The binder covered a patch of large ribosomal subunit protein uL24 where strands, a short helical stretch and several loops met, mixing nonpolar side chains with arginines and lysines. All the structures and outcomes described here came from computation, and none was measured in an experiment.

The target sequence was: MANIKKGDLVQVITGRTQAKGGDRGKQGRVLSVLVERNRVVVEGVNFVTKHVRVGQTQRGSKTGGIETVEAPIHISNVALVDPESKKPTRVGFRTETVEKDGVSKTVRVRYAKKSGKDL

The starting design, a minibinder of 71 residues, was: GDAAIRRELERLFGRANKLPTDSKRFDRILREVERFFRREPRAIEIADEIVDRYSPDVARFLKIIIYEFQQ

Co-folded model of the target and the binder:
């Protein structure tokens, strides 16, 4: 079960260091979660070159523009960022009961184990 | 040697891999891993080599510990 959601702030915790051209230590927001593949797309992380059509012609004389896009990375290679310390953290859970329209509902709240702050 | 270190890591990681990551028993195993890294610093590199063999959620938590000890 993945603990990572779209919009979460995560840090890359594996791979080459930034000094060596890698992404380790970079922080970014999760742009999408690919649950079936155990992968996430993280803003600013794991760029790949993609050829896109720009001003397409049938003769094909122009290649489309070259764009860099974030490619998916495995969820095991990122960690949620503790909002207080700004460092990678494990995630804890607690259950809270809220009452809406006379109906009790339980919600699961994620928190950073490092600081105790909600995520 | 390295073979003994690898066997102990596989024992610990294998046990962790069978548990829910929000369980107290899982947390206890992570603390055992931390203690092992303090005693056997060479275990950190070997752990990094084998960690991807385990389930994605377990591997992610183990990698946080590996990352902390690599700093």
């Amino acid at each position: 079960m993945a603990n990572i959601k779209k919009g979460d702030l995560v840090q890359v915790i594996t791979g080459r260091t930034q000094a060596k051209g890698g992404d380790r230590g970079k922080q970014g927001r999760v742009l999408s979660v690919l649950v079936e593949r155990n992968r996430v797309v993280v803003e600013g992380v794991n760029f790949v070159t993609k050829h896109v059509r720009v001003g397409q012609t049938q003769r094909g004389s122009k290649t489309g523009g070259i764009e860099t896009v974030e490619a998916p990375i495995h969820i095991s290679n990122v960690a949620l960022v503790d909002p207080e310390s700004k460092k990678p953290t494990r995630v804890g859970f607690r259950t809270e009961t809220v009452e809406k329209d006379g109906v009790s509902k339980t919600v699961r709240v994620r928190y950073a184990k490092k600081s105790g702050k909600d995520l | 040697g390295d073979a003994a270190i690898r066997r102990e890591l596989e024992r610990l990681f294998g046990r962790a891999n069978k548990l829910p990551t929000d369980s107290k028993r899982f947390d206890r195993i992570l603390r055992e891993v931390e203690r092992f890294f303090r005693r056997e610093p060479r275990a950190i590199e070997i752990a990094d080599e084998i960690v991807d063999r385990y389930s994605p959620d377990v591997a992610r938590f183990l990698k946080i510990i590996i990352y902390e000890f690599q700093q």

The binder laid its fourth helix across this patch, while its second helix reached the target's Arg90 and Lys113. Each candidate was made from the running best and compared with it.

The first candidate changed the binder's Phe61 to Leu on helix 4, where the ring had rested against target Arg90. Predicted binding was essentially unchanged, and Phe stayed. Leucine lay against the same arginine, suggesting that this contact did not need an aromatic ring.

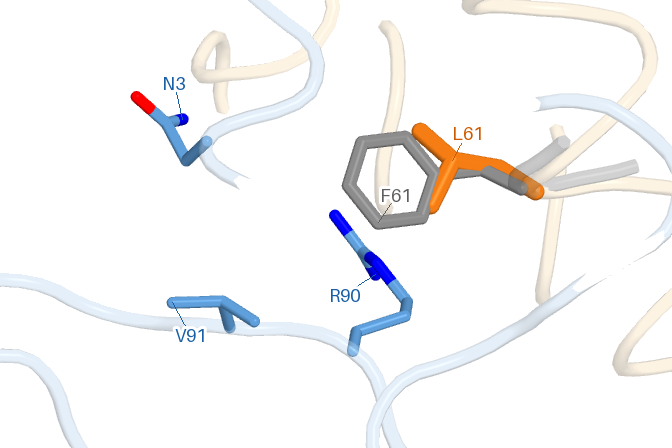
Phe61 to Leu, with the old side chain in gray, the new one in orange, and target Asn3, Arg90 and Val91 in blue. Only one of the repeated predictions is pictured each time, with dashes for its possible hydrogen bonds; the text goes by what most predictions agree on, which may be fewer bonds.

On helix 2, Asp27 to Trp replaced a carboxylate that formed salt bridges with target Arg90 and Lys113. The mutation was predicted to impair binding. No reliable pose emerged, but a bulky, neutral indole was presumably a poor substitute for an acid facing two positive charges.

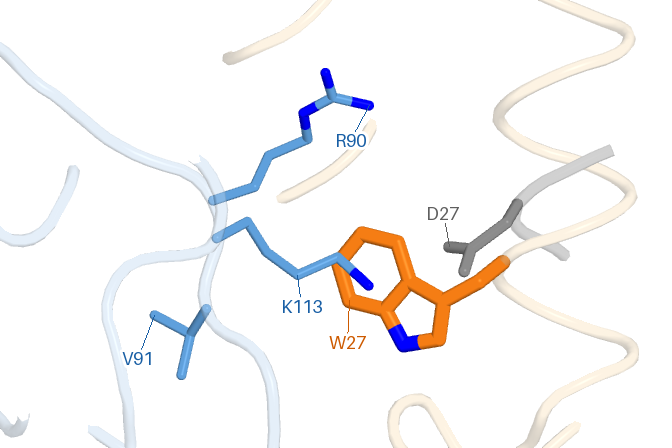
Asp27 to Trp beside target Arg90, Val91 and Lys113.

Tyr67 to Gln altered a helix 4 residue that hydrogen-bonded to the target's Gln11 and leaned on its Ile13, Arg24 and Pro88. A large predicted loss followed. The binder could not be placed with confidence; glutamine can still hydrogen-bond, so it may have been the ring's breadth and reach that were missed.

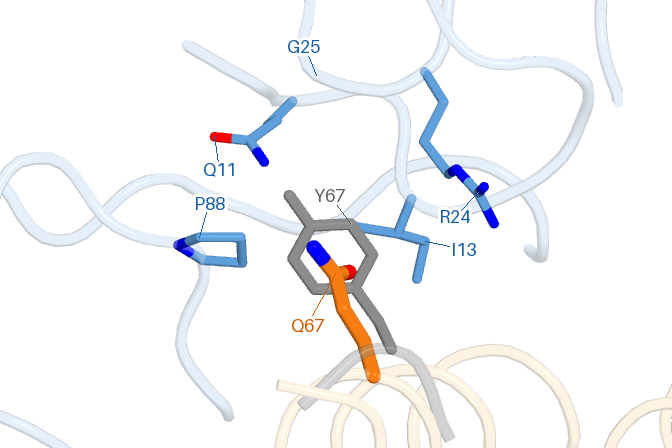
Tyr67 to Gln among target Gln11, Ile13, Arg24 and Pro88.

Asp52 to Asn removed a charge from helix 3, at a residue that only grazed target Ser76. The result was a slight predicted loss. The new pose was uncertain, and so marginal a contact offered no explanation.

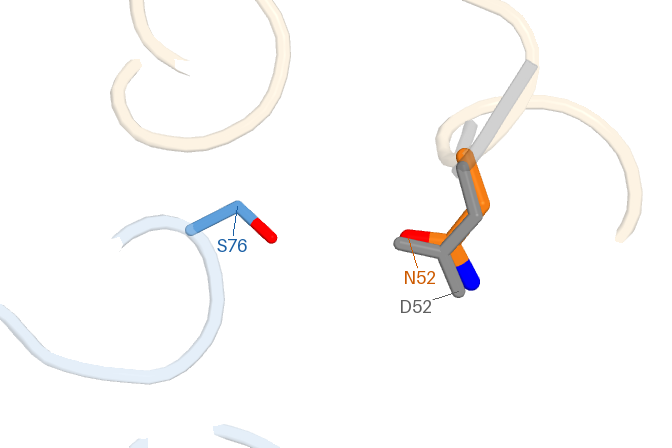
Asp52 to Asn with target Ser76.

Still on the starting design, Arg60 to Gln changed a helix 4 side chain that lay against target Ser76. This brought a large predicted gain, and the candidate became the running best. Glutamine kept that contact and added a hydrogen bond to the backbone of target Val78. Its amide probably fitted this stretch of main chain well, and shedding a positive charge near a basic surface may also have helped.

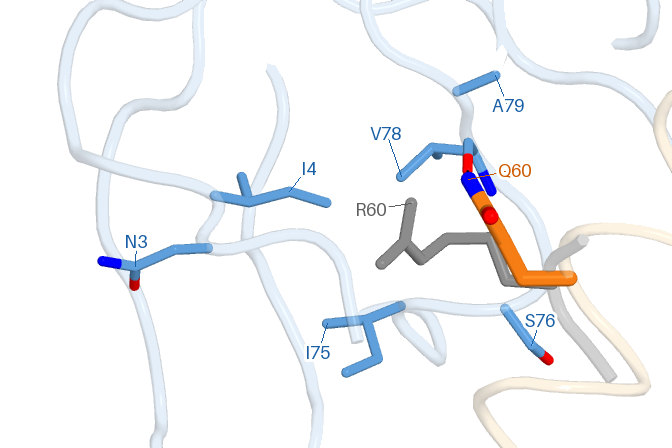
Arg60 to Gln near target Ile75, Ser76, Val78 and Ala79.

With Gln60 in the binder, Tyr67 to Met replaced the ring that bonded to target Gln11 and covered target Ile13, Arg24 and Pro88. It was predicted to impair binding severely. There was no trustworthy pose to inspect, though a flexible thioether would be unlikely to reproduce either the flat face or the hydroxyl.

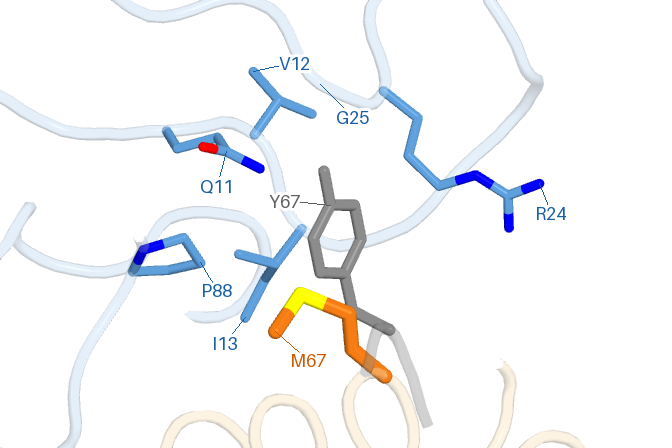
Tyr67 to Met with target Gln11, Ile13, Arg24 and Pro88.

The next candidate combined Gln60 to Leu, Phe61 to Trp and Ile64 to Gln, all on helix 4. On the target, the glutamine had engaged Ser76 and Val78, the phenylalanine Arg90, and the isoleucine Ala79 and Arg90. Together they gave a large predicted loss, with no dependable pose. Removing a hydrogen-bonding amide, enlarging a ring and making a nonpolar contact polar could each have contributed.

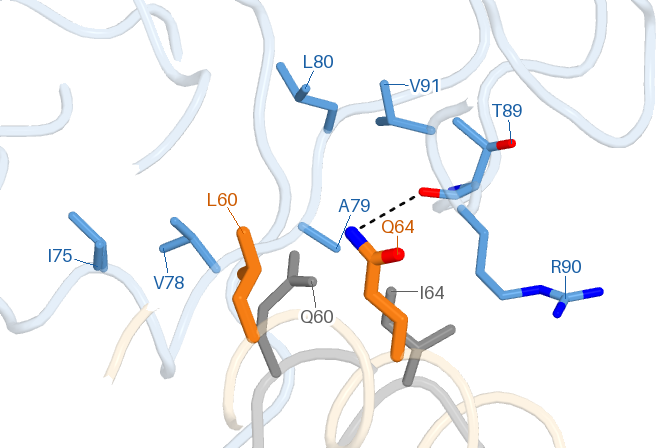
Ile64 to Gln and Gln60 to Leu near target Val78, Ala79 and Arg90.

At the end of helix 4, Gln70 to Tyr exchanged a residue that hydrogen-bonded to target Arg24. Predicted binding hardly moved, and the running best stood. Tyrosine merely brushed the arginine, which suggested that the original bond contributed little.

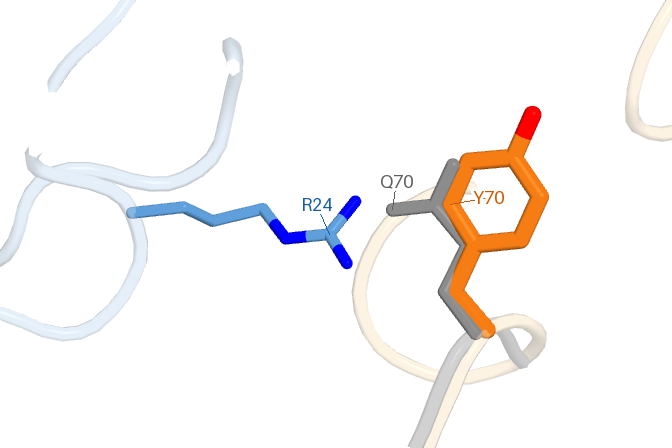
Gln70 to Tyr beside target Arg24.

Asp57 to Glu, Gln60 to Thr and Phe61 to Glu came together on helix 4. The aspartate had touched target Met1 and bonded to its backbone, the glutamine had met target Ser76 and Val78, and the ring had lain on target Arg90. The combination was predicted to improve binding, and all three were carried forward. Both backbone hydrogen bonds disappeared, but binder Glu61 formed a salt bridge with target Arg90, and the backbone of binder Thr21 bonded to the same residue. The new charge pair was a plausible cause, although no mutation was isolated.

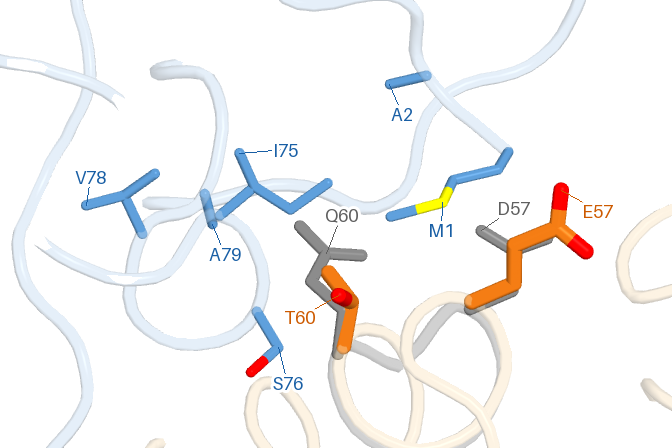
Gln60 to Thr and Asp57 to Glu near target Met1, Ser76 and Val78.

Those positions then received Glu57 to Ser, Thr60 to Arg and Glu61 to Leu, replacing side chains that met target Met1, Ser76 and Arg90, respectively. The predicted loss was large, and the binder's placement was left in doubt. Removing two acids while adding an arginine probably suited this basic surface poorly, but the three effects could not be separated.

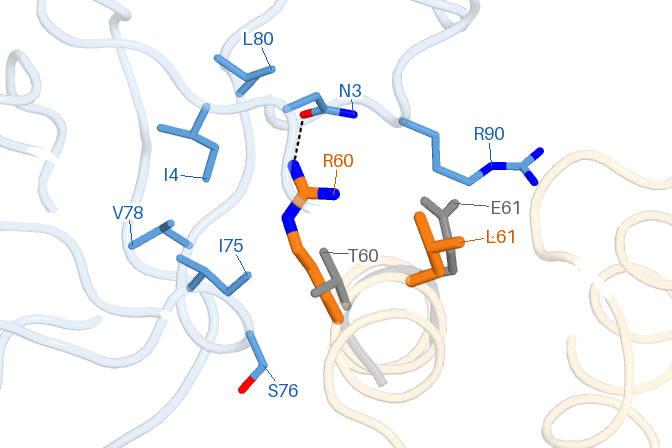
Thr60 to Arg and Glu61 to Leu near target Ser76, Val78 and Arg90.

Tyr67 to Met was tried on the current running best, where the tyrosine still met target Gln11, Ile13, Arg24 and Pro88. It produced a large predicted loss. Methionine reached target Ile13 and Pro88 but neither of the other two, and binder Gln70 lost its bond to target Arg24. Nonpolar contact alone seemed insufficient at this site.

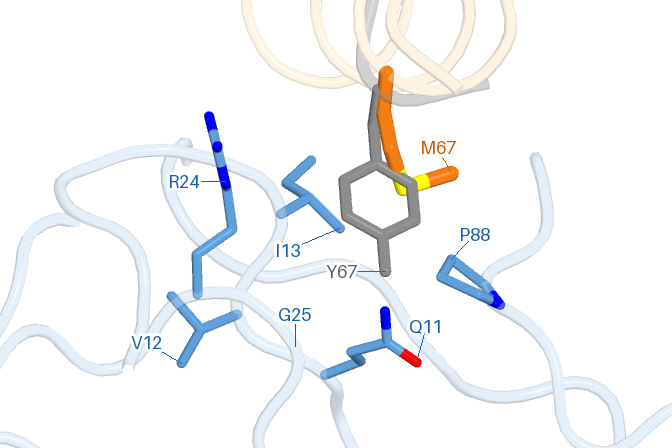
Tyr67 to Met amid target Gln11, Ile13, Arg24 and Pro88.

Another candidate joined Thr21 to Glu, in a loop, with Lys63 to Leu and Tyr67 to Met on helix 4. The threonine's backbone had bonded to target Arg90, and the tyrosine had occupied its site by target Gln11. The lysine had stretched over target Ile13 and Thr14 to hydrogen-bond with target Ser76 and Asn77. The set was predicted to impair binding greatly. The loop's backbone bond survived, but leucine made only glancing contacts and methionine lacked the tyrosine's hydrogen bond. Since Tyr67 to Met was already costly alone, the price of the other two remained unclear.

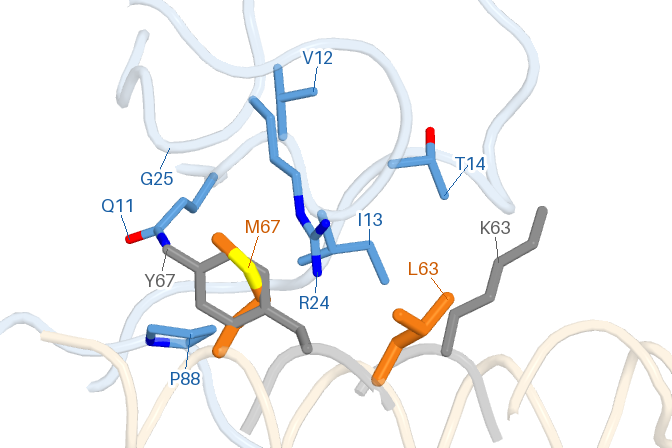
Tyr67 to Met and Lys63 to Leu near target Gln11, Ile13, Thr14 and Arg24.

Leu30 to Gln changed a helix 2 residue that rested on target Arg90. The outcome was a large predicted loss. Glutamine did hydrogen-bond to the arginine, but binder Asp27 lost its salt bridge to target Lys113. An arginine has a long nonpolar stem as well as a charged tip, and leucine's packing was probably worth more than the added bond.

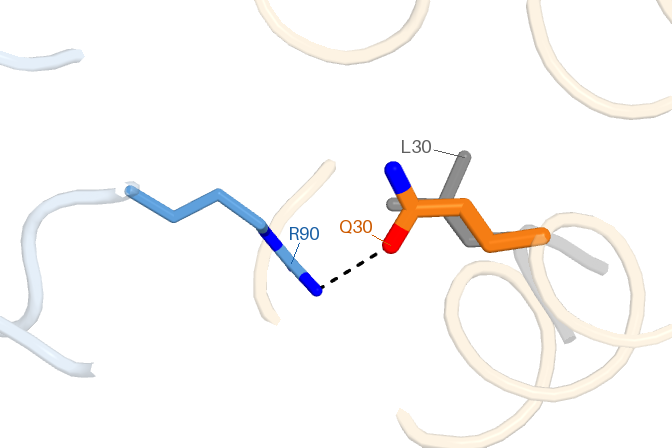
Leu30 to Gln against target Arg90.

Asp27 to Glu, Thr60 to Arg and Lys63 to Tyr were made together. On the target, the aspartate had paired with Arg90 and Lys113, the threonine had touched Ser76, and the lysine had bonded to Ser76 and Asn77. They were predicted to impair binding sharply. Glutamate kept both salt bridges and tyrosine found hydrogen bonds to target Ile13 and Arg24, but the pose shifted. Binder Tyr67 came away from those two residues, and binder Arg31 approached the like charge of target Arg90. The larger side chains may have pushed the binder out of its seat.

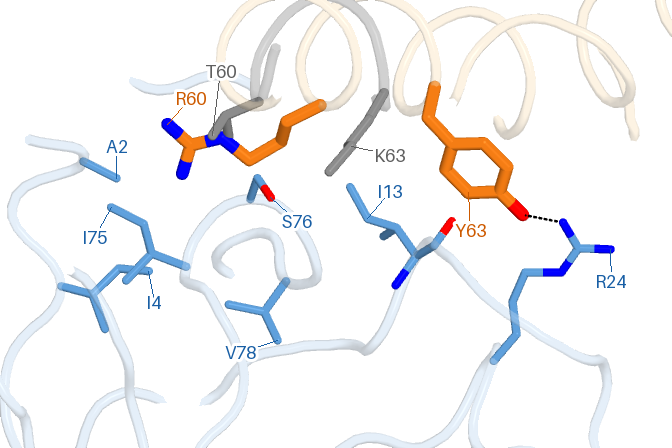
Lys63 to Tyr and Thr60 to Arg near target Ile13, Arg24 and Ser76.

Glu57 to Asp, Thr60 to Arg and Glu61 to Gln replaced the residues touching target Met1, Ser76 and Arg90, the third through a salt bridge. A predicted loss resulted. All three new side chains made hydrogen bonds to the target: aspartate to the backbone of Met1 and Ala2, arginine to that of Ile75, and glutamine to Arg90. These apparently did not make up for the missing charge pair and the added positive charge.

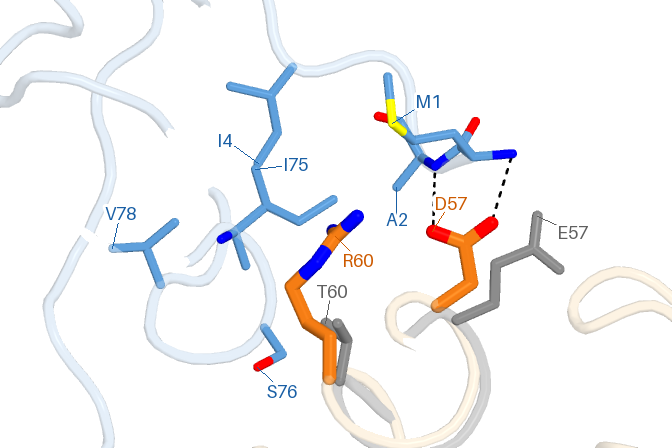
Thr60 to Arg and Glu57 to Asp near target Met1, Ala2, Ile75 and Ser76.

Thr60 to Gln, made alone, changed a residue whose only contact was target Ser76. It was predicted to improve binding and entered the running best. Glutamine retained that contact and recovered the hydrogen bond to the backbone of target Val78, which threonine was probably too short to reach. With no other contact changing, that bond was the likely reason.

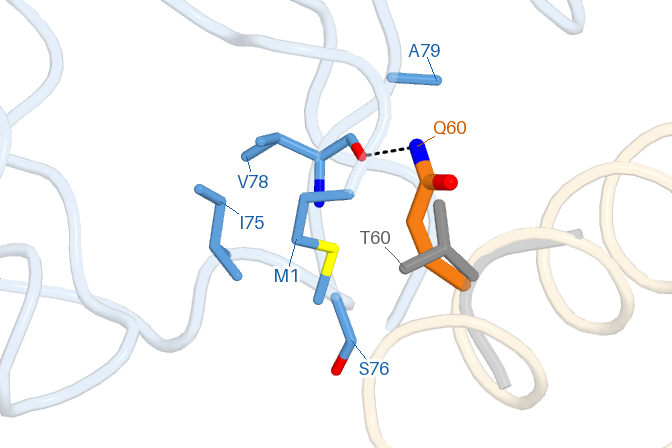
Thr60 to Gln with target Ile75, Ser76, Val78 and Ala79.

Ile64 to Leu moved the branch point of a helix 4 side chain lying on target Ala79 and Arg90. The prediction was about level, so Ile remained. Leucine touched target Ile13, Pro88, Thr89 and Arg90, while binder Asp27 lost its bridge to target Lys113. The site seemed to accept either nonpolar shape.

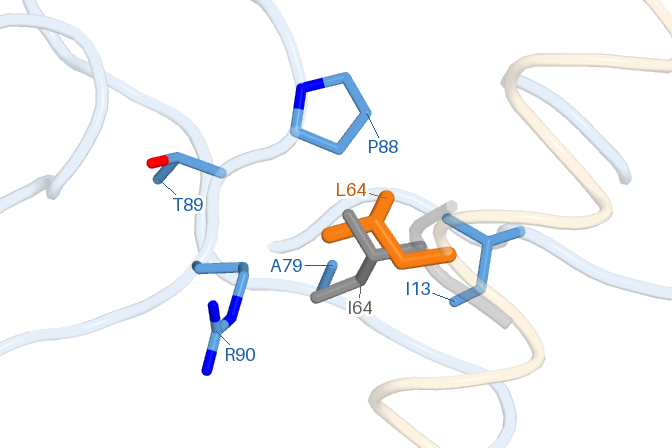
Ile64 to Leu among target Ile13, Ala79, Pro88, Thr89 and Arg90.

The best design overall carried Asp57 to Glu, Arg60 to Gln and Phe61 to Glu, with a confidently modelled interface and a large predicted gain over the start. Its sequence was: GDAAIRRELERLFGRANKLPTDSKRFDRILREVERFFRREPRAIEIADEIVDRYSPEVAQELKIIIYEFQQ

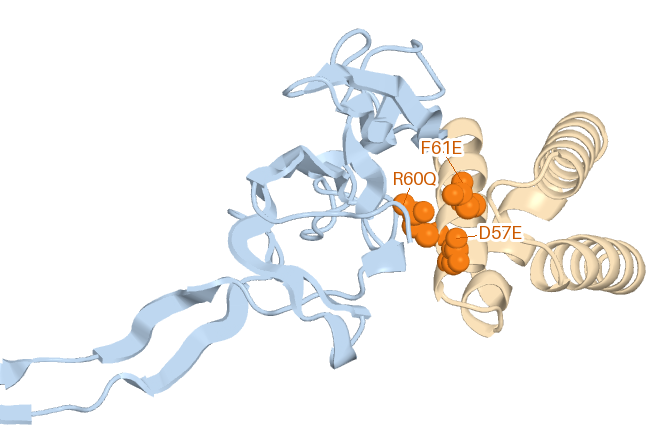
The final complex, with the target in pale blue, the binder in pale orange, and side chains that differ from the start as orange spheres.

For this target, the predictions favored a helix presenting Tyr67 and Gln60. The tyrosine supplied a ring for target Ile13, Arg24 and Pro88 and a hydrogen bond for target Gln11, while the glutamine offered a neutral amide to the backbone of target Val78. Around target Arg90, they favored acids alongside nonpolar packing: the binder's Asp27, which also reached target Lys113, its Leu30, and Ile or Leu at position 64. Binder Glu61 fitted that pattern, and binder Lys63 bonded to target Ser76 and Asn77, though the evidence for both came only from combined mutations. Binder position 70 appeared tolerant.

The predictions argued against Gln or Met at binder position 67, a polar amide at 30, a bulky neutral ring at 27, and Arg at 60. They favored new hydrogen bonds where the existing packing and charge pairs were preserved.